Student: The target is an ATP-binding cassette domain-containing protein from Lichenibacterium: MPGSRLIHLIDAAKSFPRVGASPHVVLLPGTISLPTDGRLGVLAGRKAGKTTLLQLLAGTVKPDGGAVTGADPMSPAVNAAPLMHPGLSAVENLRFLARAYGFDADGLLTAAVSLAGSDMLLDRPLKGQDGAKRRNFEAATTFVIPFGCYLVDEVSQIDPEVMARCFALAAHRRAGVIFSTSQPRFVVQHAEAAVTLRDGVLKLFAEPRDAVEDHDTGRHG

The starting design is an 86-residue minibinder: MPRRKVSKKEKKEVLLEYVIKLFEVLGLDSEKDKEIVRKAERLLDSEEIPDEIYDEAMDKLLEVFEKQGQKTAYLTIKNRIVNILR

This is the structural model for those sequences.
């Protein structure tokens, strides 16, 4: 059942200095628990800190104060903390990943290609390839590695068919997904629950449409 | 898909090979760069790989990526190291 596995932000805080201005606050101290076993949508405006929030949940960025704790192994945040270096080919990147995670390299590559549906050149550096194909392939690669919950920054940047295959694979494994977007339609279409992030405050909603309403009110208020 | 347990030492070896490959791909071939690579290659044969080798390599990569305006590439490498070693 969704909501039986959680990640806990316990007085977690994060901000960044800005030249000539007050710090950019991503997260004010507060305590909230987010489900990691379903599809959770993070709805926030541009520059609200969606990317940083996902990096905090992934454990790749540390909070300035408080803690982020949970039992599930969290993926790196797709589109925010890529696993593949652009100077290497898909084959080269996946060979290292397969060894590090204990997979057969050909098997991992085959699964990633199948999930991505990509016609990307696998033996050429990623940096010379189409950005959309690269983003799709990076998403697919992350999802073929078994994590307890997958983090996806800016879900709209992944082709809908690829996203659907990735989410289906996660569901098959009983793994959750936490995805971010500034577009309410993605939350309505794909989320089972949602959270808004505004002015450093997270609010969790069991109904995605309530998060959209909260988000829209904040935009006008 | 079959998966085997990978020891922390094996993960460190894989990451060190990755760092060596990055120095090659980025064309880092000064005498200081070559010494970092030679040190890393010696450590691949050792029983223990100290974490300090990654700090040393990452300091050099940060210097290079800042000069080239490629901070995203640096963050990619840092994130891979963090995620695999955890």

Where do they meet?

Tutor: Binder helices 1 and 4 cover the target's Pro82–Leu88 loop and the helix carrying Glu92, Phe96, Arg99 and Tyr101, while the binder's N-terminal loop reaches target Phe103. All structures and binding effects here are computed, not measured.

Student: In R3Q+N83T, binder Arg3 hydrogen-bonds to the target's Tyr101 backbone and touches Phe103 and Pro146, while Asn83 meets target Pro76. How does this variant fare against the start?

Tutor: It is predicted to fare better, and becomes the incumbent, our best so far. Gln3 keeps the hydrogen bond and Phe103. Thr83 adds target Phe147, which may suit its methyl group, though either swap could be responsible.

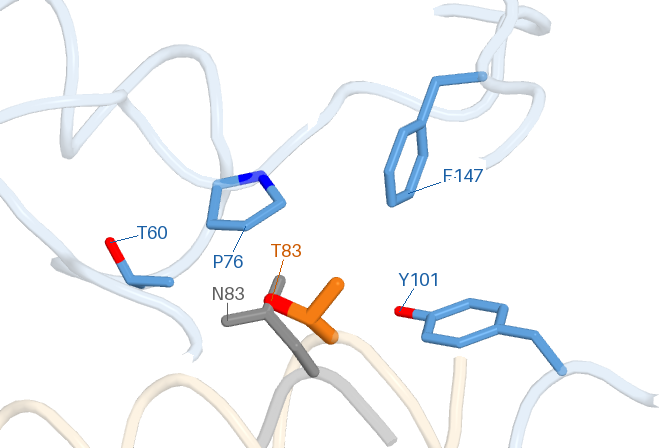
N83T near target Pro76, Tyr101 and Phe147, with the old side chain gray, the new one orange and target residues blue. Each close-up shows one of several predicted models, with close polar atoms joined by dashes; the text counts only contacts that most of the models share.

Student: Should I prioritize Q3R+K21E? Besides changing Gln3, it replaces Lys21 in helix 1, which lies against target Leu88 and Phe96 and forms a salt bridge with Glu92.

Tutor: No, predicted binding falls sharply. The complex is too uncertain to read contacts from. Arg3 is accommodated in the starting design, so I suspect Glu21, which would repel target Glu92.

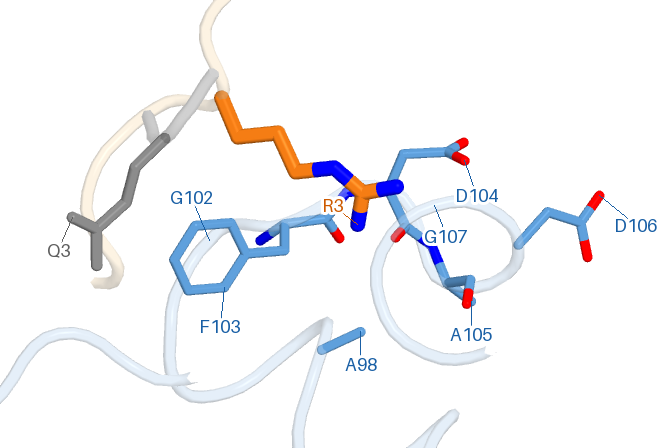
Q3R, overlaid on the earlier design's pose, near target Gly102, Phe103 and Asp104.

Student: I'm considering ordering T76A+R80M, in helix 4. Thr76 touches target Pro82, Met84 and His85; Arg80 contacts Leu83 and Leu97 and hydrogen-bonds to Asn93 and the Leu83 backbone. Better or worse?

Tutor: Far better in the prediction, making this the incumbent. Ala76 only grazes the target, and Met80 keeps both leucine contacts without the hydrogen bonds. Burying methionine there may cost less than burying a charge, but the swaps' contributions can't be separated.

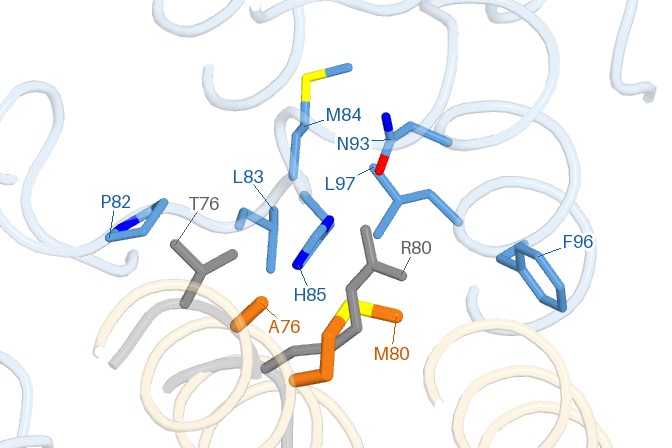
R80M and T76A near target Leu83, His85, Asn93 and Leu97.

Student: Binder Asn79 rests on target Ala81. How does N79D fare?

Tutor: About equally, by prediction, so Asn79 stays. Aspartate keeps Ala81 and adds target Thr60, while binder Met80 loses Leu97. The similar shape probably explains the tolerance.

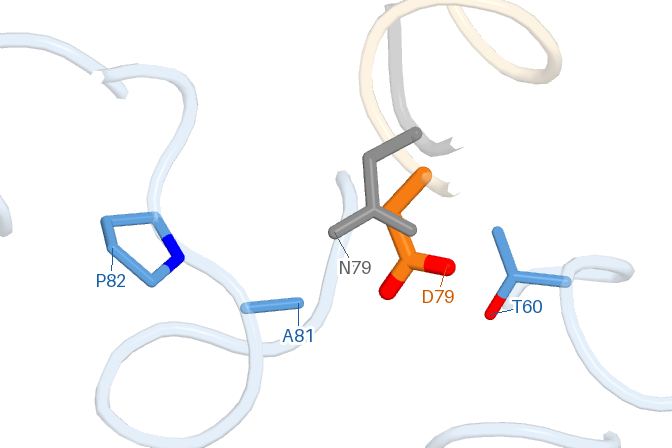
N79D beside target Thr60, Ala81 and Pro82.

Student: Should I prioritize G69E? That binder loop glycine has no lasting target contact.

Tutor: Yes, predicted binding rises, and we keep it. Glu69 has no lasting contact either. Elsewhere, binder Tyr18 gains hydrogen bonds to target Asn93 and the His85 backbone, and binder Leu26 reaches His85. Replacing a flexible glycine might steady the fold.

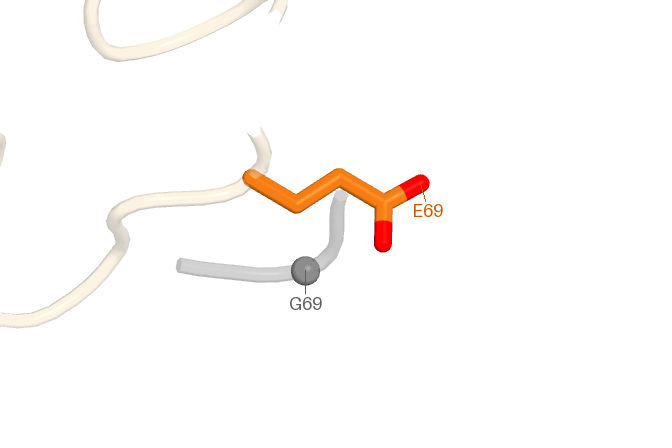
G69E, with no target residue close enough to draw.

Student: Is L75V+V82T worth ordering? In helix 4, Leu75 brushes target Pro82 and Val82 sits against target Thr60.

Tutor: Expected binding is about the same, so the incumbent stands. Val75 loses its contact, Thr82 only skims target Gly59, and binder Thr83 gains target Leu83. These edge contacts seem to matter little.

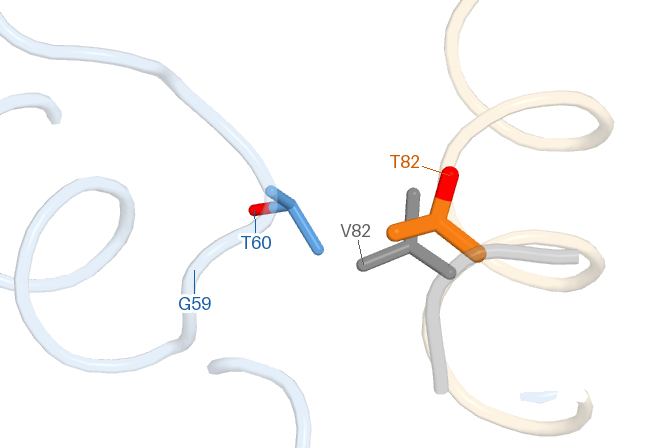
V82T beside target Gly59 and Thr60.

Student: Val6, in the N-terminal loop, lightly touches target Arg99 through Gly102. How does V6A fare?

Tutor: Far worse, in the prediction. Ala6 grazes only Arg99 and Ala100, and binder Tyr18's hydrogen bonds and Leu26's His85 contact vanish. Such light contacts hardly explain so large a drop; perhaps valine's branched side chain positions the loop.

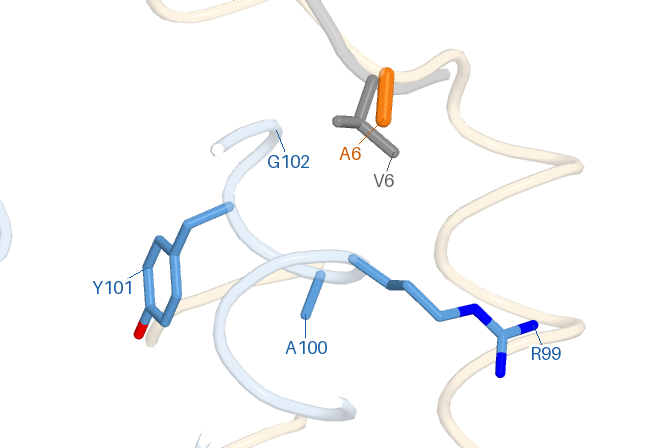
V6A near target Arg99, Ala100, Tyr101 and Gly102.

Student: Should I prioritize V14M+L26Y? In helix 1, Val14 nestles against target Phe96, Arg99 and Ala100, and Leu26 meets His85.

Tutor: No, predicted binding falls. Met14 loses Phe96, while Tyr26 keeps His85. Compact valine may fit against the target helix better, though tyrosine's bulk could also contribute.

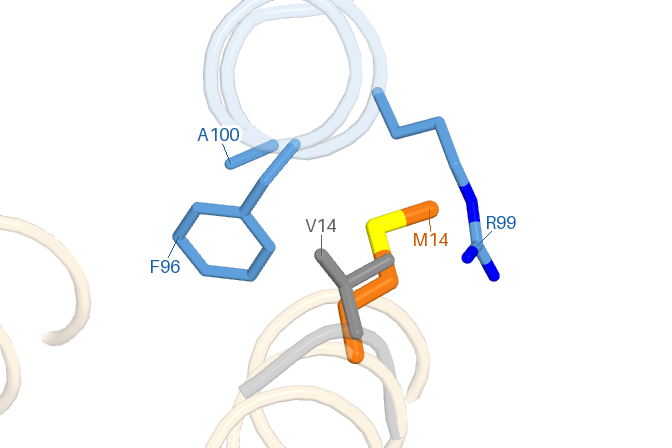
V14M against target Phe96, Arg99 and Ala100.

Student: I'm weighing Y54F+Q70E. Neither Tyr54, in helix 3, nor loop residue Gln70 holds a target contact. Better or worse?

Tutor: Better; predicted binding improves, and both swaps join the incumbent. Neither new residue engages the target, and binder Tyr18 even loses its two hydrogen bonds, so the contacts don't explain this gain.

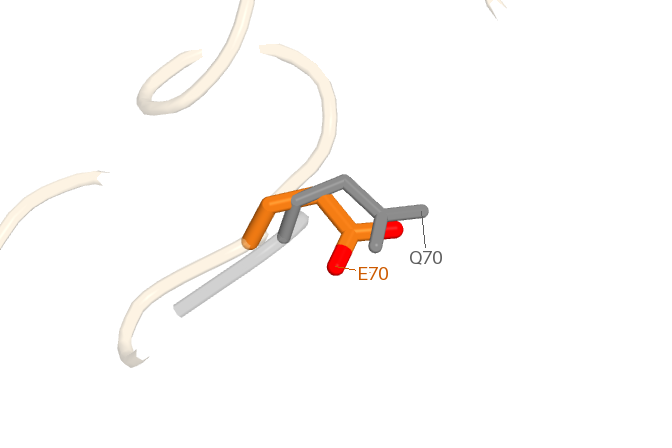
Q70E, with no target residue within drawing range.

Student: Binder Glu17 forms a salt bridge with target Arg99, and Ala73 grazes His85. How does E17K+A73K fare?

Tutor: It is predicted to fare worse. Lys17 sits near Arg99, and Lys73 contacts target His85 and Pro86, which binder Thr72 loses, while approaching target Lys127. Either pairing of positive charges could hurt. Tyr18's hydrogen bonds return, so they seem a poor guide to outcome.

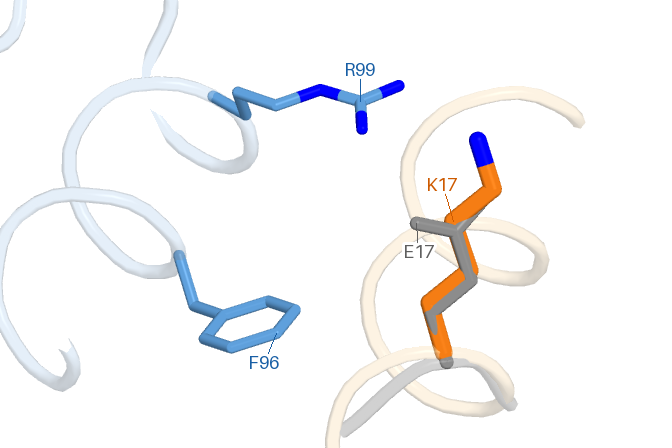
E17K near target Phe96 and Arg99.

Student: Should I prioritize M1Y+V25F? Binder Met1 lies on target Phe103, Gly107 and Leu108, and Val25 on Gly87.

Tutor: No, expected binding falls. Tyr1 trades Gly107 for target Ala111, and Phe25 adds His85. Rigid rings may fit these spots poorly, though I can't tell which is responsible.

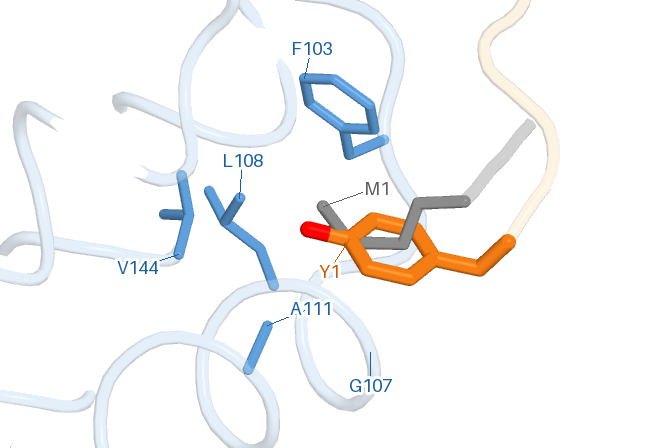
M1Y among target Phe103, Gly107, Leu108 and Ala111.

Student: Would you order Q3M+L75K? Binder Gln3 holds the target's Tyr101 backbone and touches Phe103, and Leu75 now rests on Pro82.

Tutor: Predicted binding is about the same, so nothing is adopted. Met3 gives up the hydrogen bond but touches Phe103 and Pro146, and Lys75 only brushes Pro82. The hydrogen bond looks replaceable, perhaps by nonpolar contact.

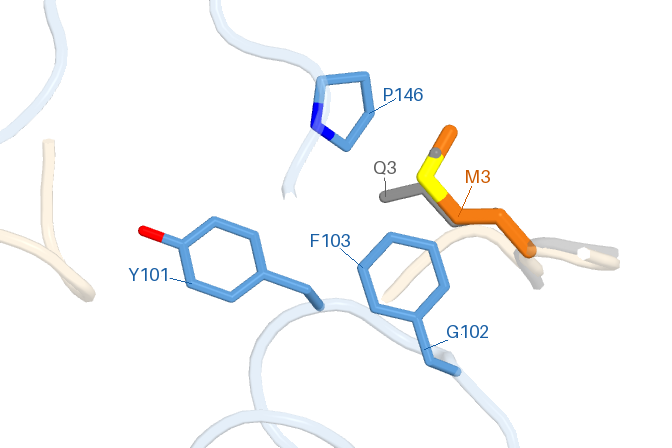
Q3M near target Tyr101, Phe103 and Pro146.

Student: How does L75F+A76I fare? Binder Leu75 contacts target Pro82, and Ala76 skims Pro82 and Met84.

Tutor: About equally in the prediction, so the incumbent stays. Phe75 keeps Pro82, and Ile76 spans target Pro82 through His85. However, binder Tyr18 and Leu22 lose target Leu88, and Lys21 loses its salt bridge. Gains on helix 4 may offset losses on helix 1.

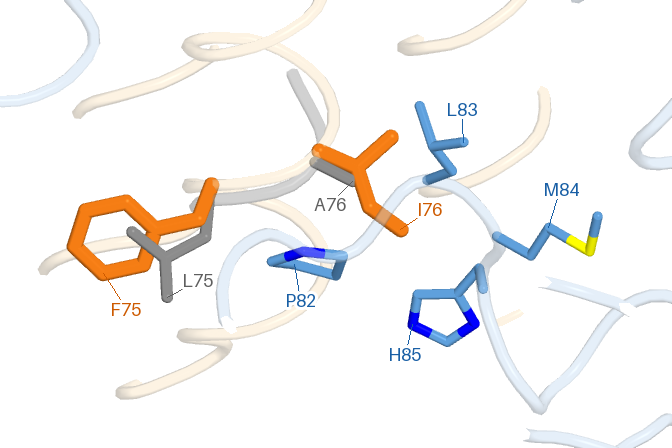
A76I and L75F along target Pro82, Leu83, Met84 and His85.

Student: Should I prioritize Q3R+T83Y? Binder Gln3 engages target Tyr101 and Phe103; Thr83 touches Pro76 and now hydrogen-bonds to Tyr101.

Tutor: No particular reason; predicted binding is essentially unchanged, and we keep neither. Arg3 preserves glutamine's contacts. Tyr83 keeps Pro76, reaches target Thr60 and hydrogen-bonds to the Ser75 backbone instead, apparently an even trade. Arginine's tolerance here strengthens my earlier suspicion of K21E.

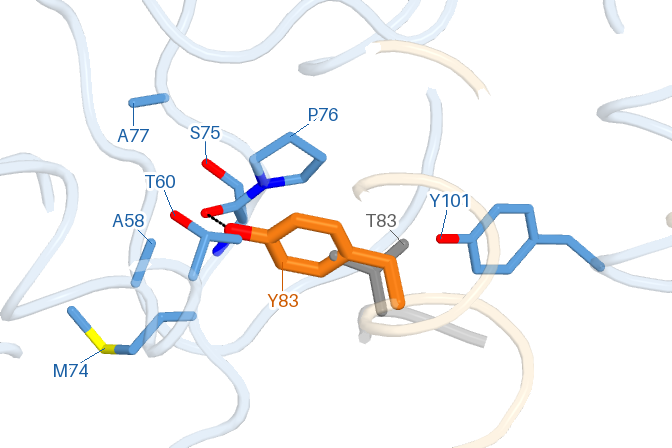
T83Y near target Thr60, Ser75, Pro76 and Tyr101.

Student: I'm deciding on M1I, at the residue covering target Phe103, Gly107 and Leu108. Better or worse?

Tutor: Neither, by prediction, so Met1 stays. Ile1 keeps all three contacts, suggesting that another aliphatic side chain serves as well. Binder Lys21 again loses its salt bridge, with no evident net cost.

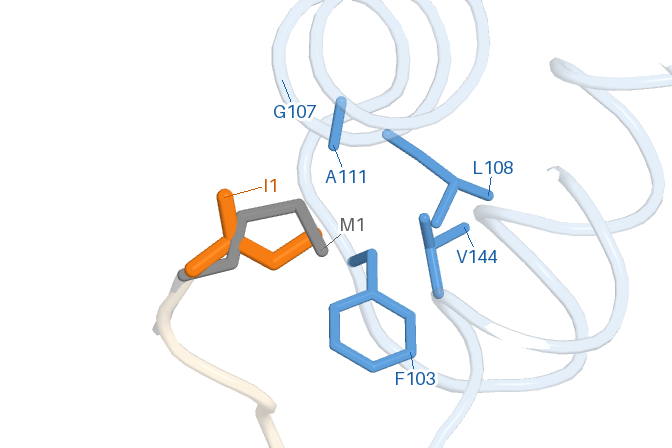
M1I against target Phe103, Gly107 and Leu108.

Student: How does T83V+I84L fare? Binder Thr83 engages target Pro76 and Tyr101, and Ile84 lies against Ala100 and Tyr101.

Tutor: It is predicted to fare about equally, leaving the incumbent in place. Val83 loses the hydrogen bond but touches Pro76 and Phe147, and Leu84 keeps isoleucine's partners. Similar shapes probably preserve the fit.

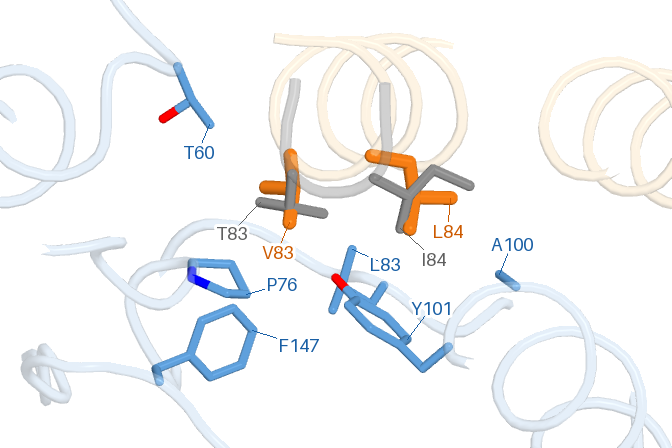
T83V and I84L near target Pro76, Ala100, Tyr101 and Phe147.

Student: Should I prioritize Q3E+V6A? Binder Gln3 holds the target's Tyr101 backbone and touches Phe103, while Val6 brushes Arg99 through Gly102.

Tutor: No, predicted binding falls steeply. Glu3 keeps Phe103 but cannot donate the hydrogen bond, Ala6 grazes only Arg99, and binder Arg4 stops packing against Gly102. V6A alone causes a large drop, so Glu3 may add little.

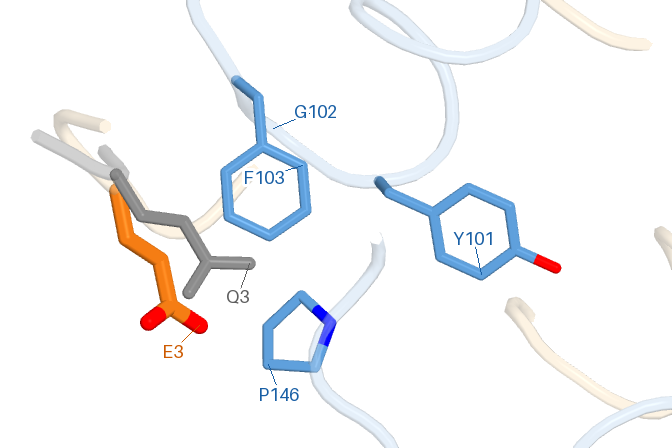
Q3E near target Tyr101, Gly102 and Phe103.

Student: Which design comes out best overall?

Tutor: The one with R3Q+Y54F+G69E+Q70E+T76A+R80M+N83T, predicted to bind far better than the start, with a confidently modelled interface: MPQRKVSKKEKKEVLLEYVIKLFEVLGLDSEKDKEIVRKAERLLDSEEIPDEIFDEAMDKLLEVFEKQEEKTAYLAIKNMIVTILR

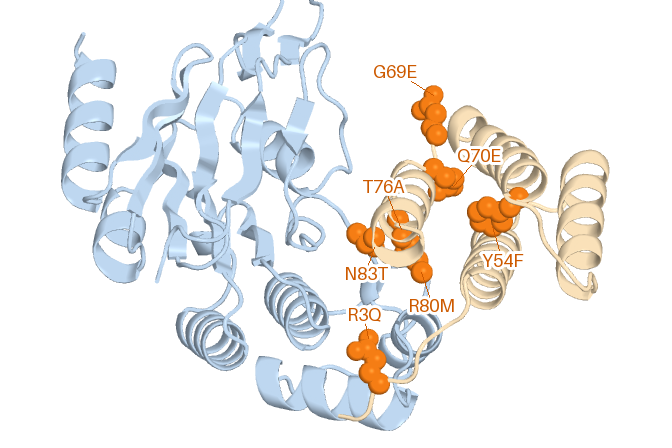
The whole final complex, target pale blue and binder pale orange, with side chains that differ from the start as orange spheres.

Student: So what does this target want from a binder?

Tutor: The predictions favor nonpolar coverage with matching charges alongside. On helix 1, Val14, Tyr18, Leu22, Val25 and Leu26 cover the target's His85–Leu88 stretch and Phe96, with acidic Glu17 facing target Arg99 and basic Lys21 facing Glu92. On helix 4, they favor Ala76 with uncharged Met80, and isoleucine or leucine at 84 against target Ala100 and Tyr101; positions 75, 79, 82 and 83 look tolerant.

The N-terminal loop does well with an aliphatic residue at 1 beside target Phe103, the backbone hydrogen bond from Arg4 to target Gly102, and especially Val6. Away from the interface, Glu69 and the Phe54–Glu70 combination are favored too.

Avoid shrinking Val6 to alanine. Be wary of placing like charges near target Glu92, Arg99 or Lys127, of rings at binder positions 1, 25 and 26, and of lengthening Val14, though those warnings all come from paired swaps.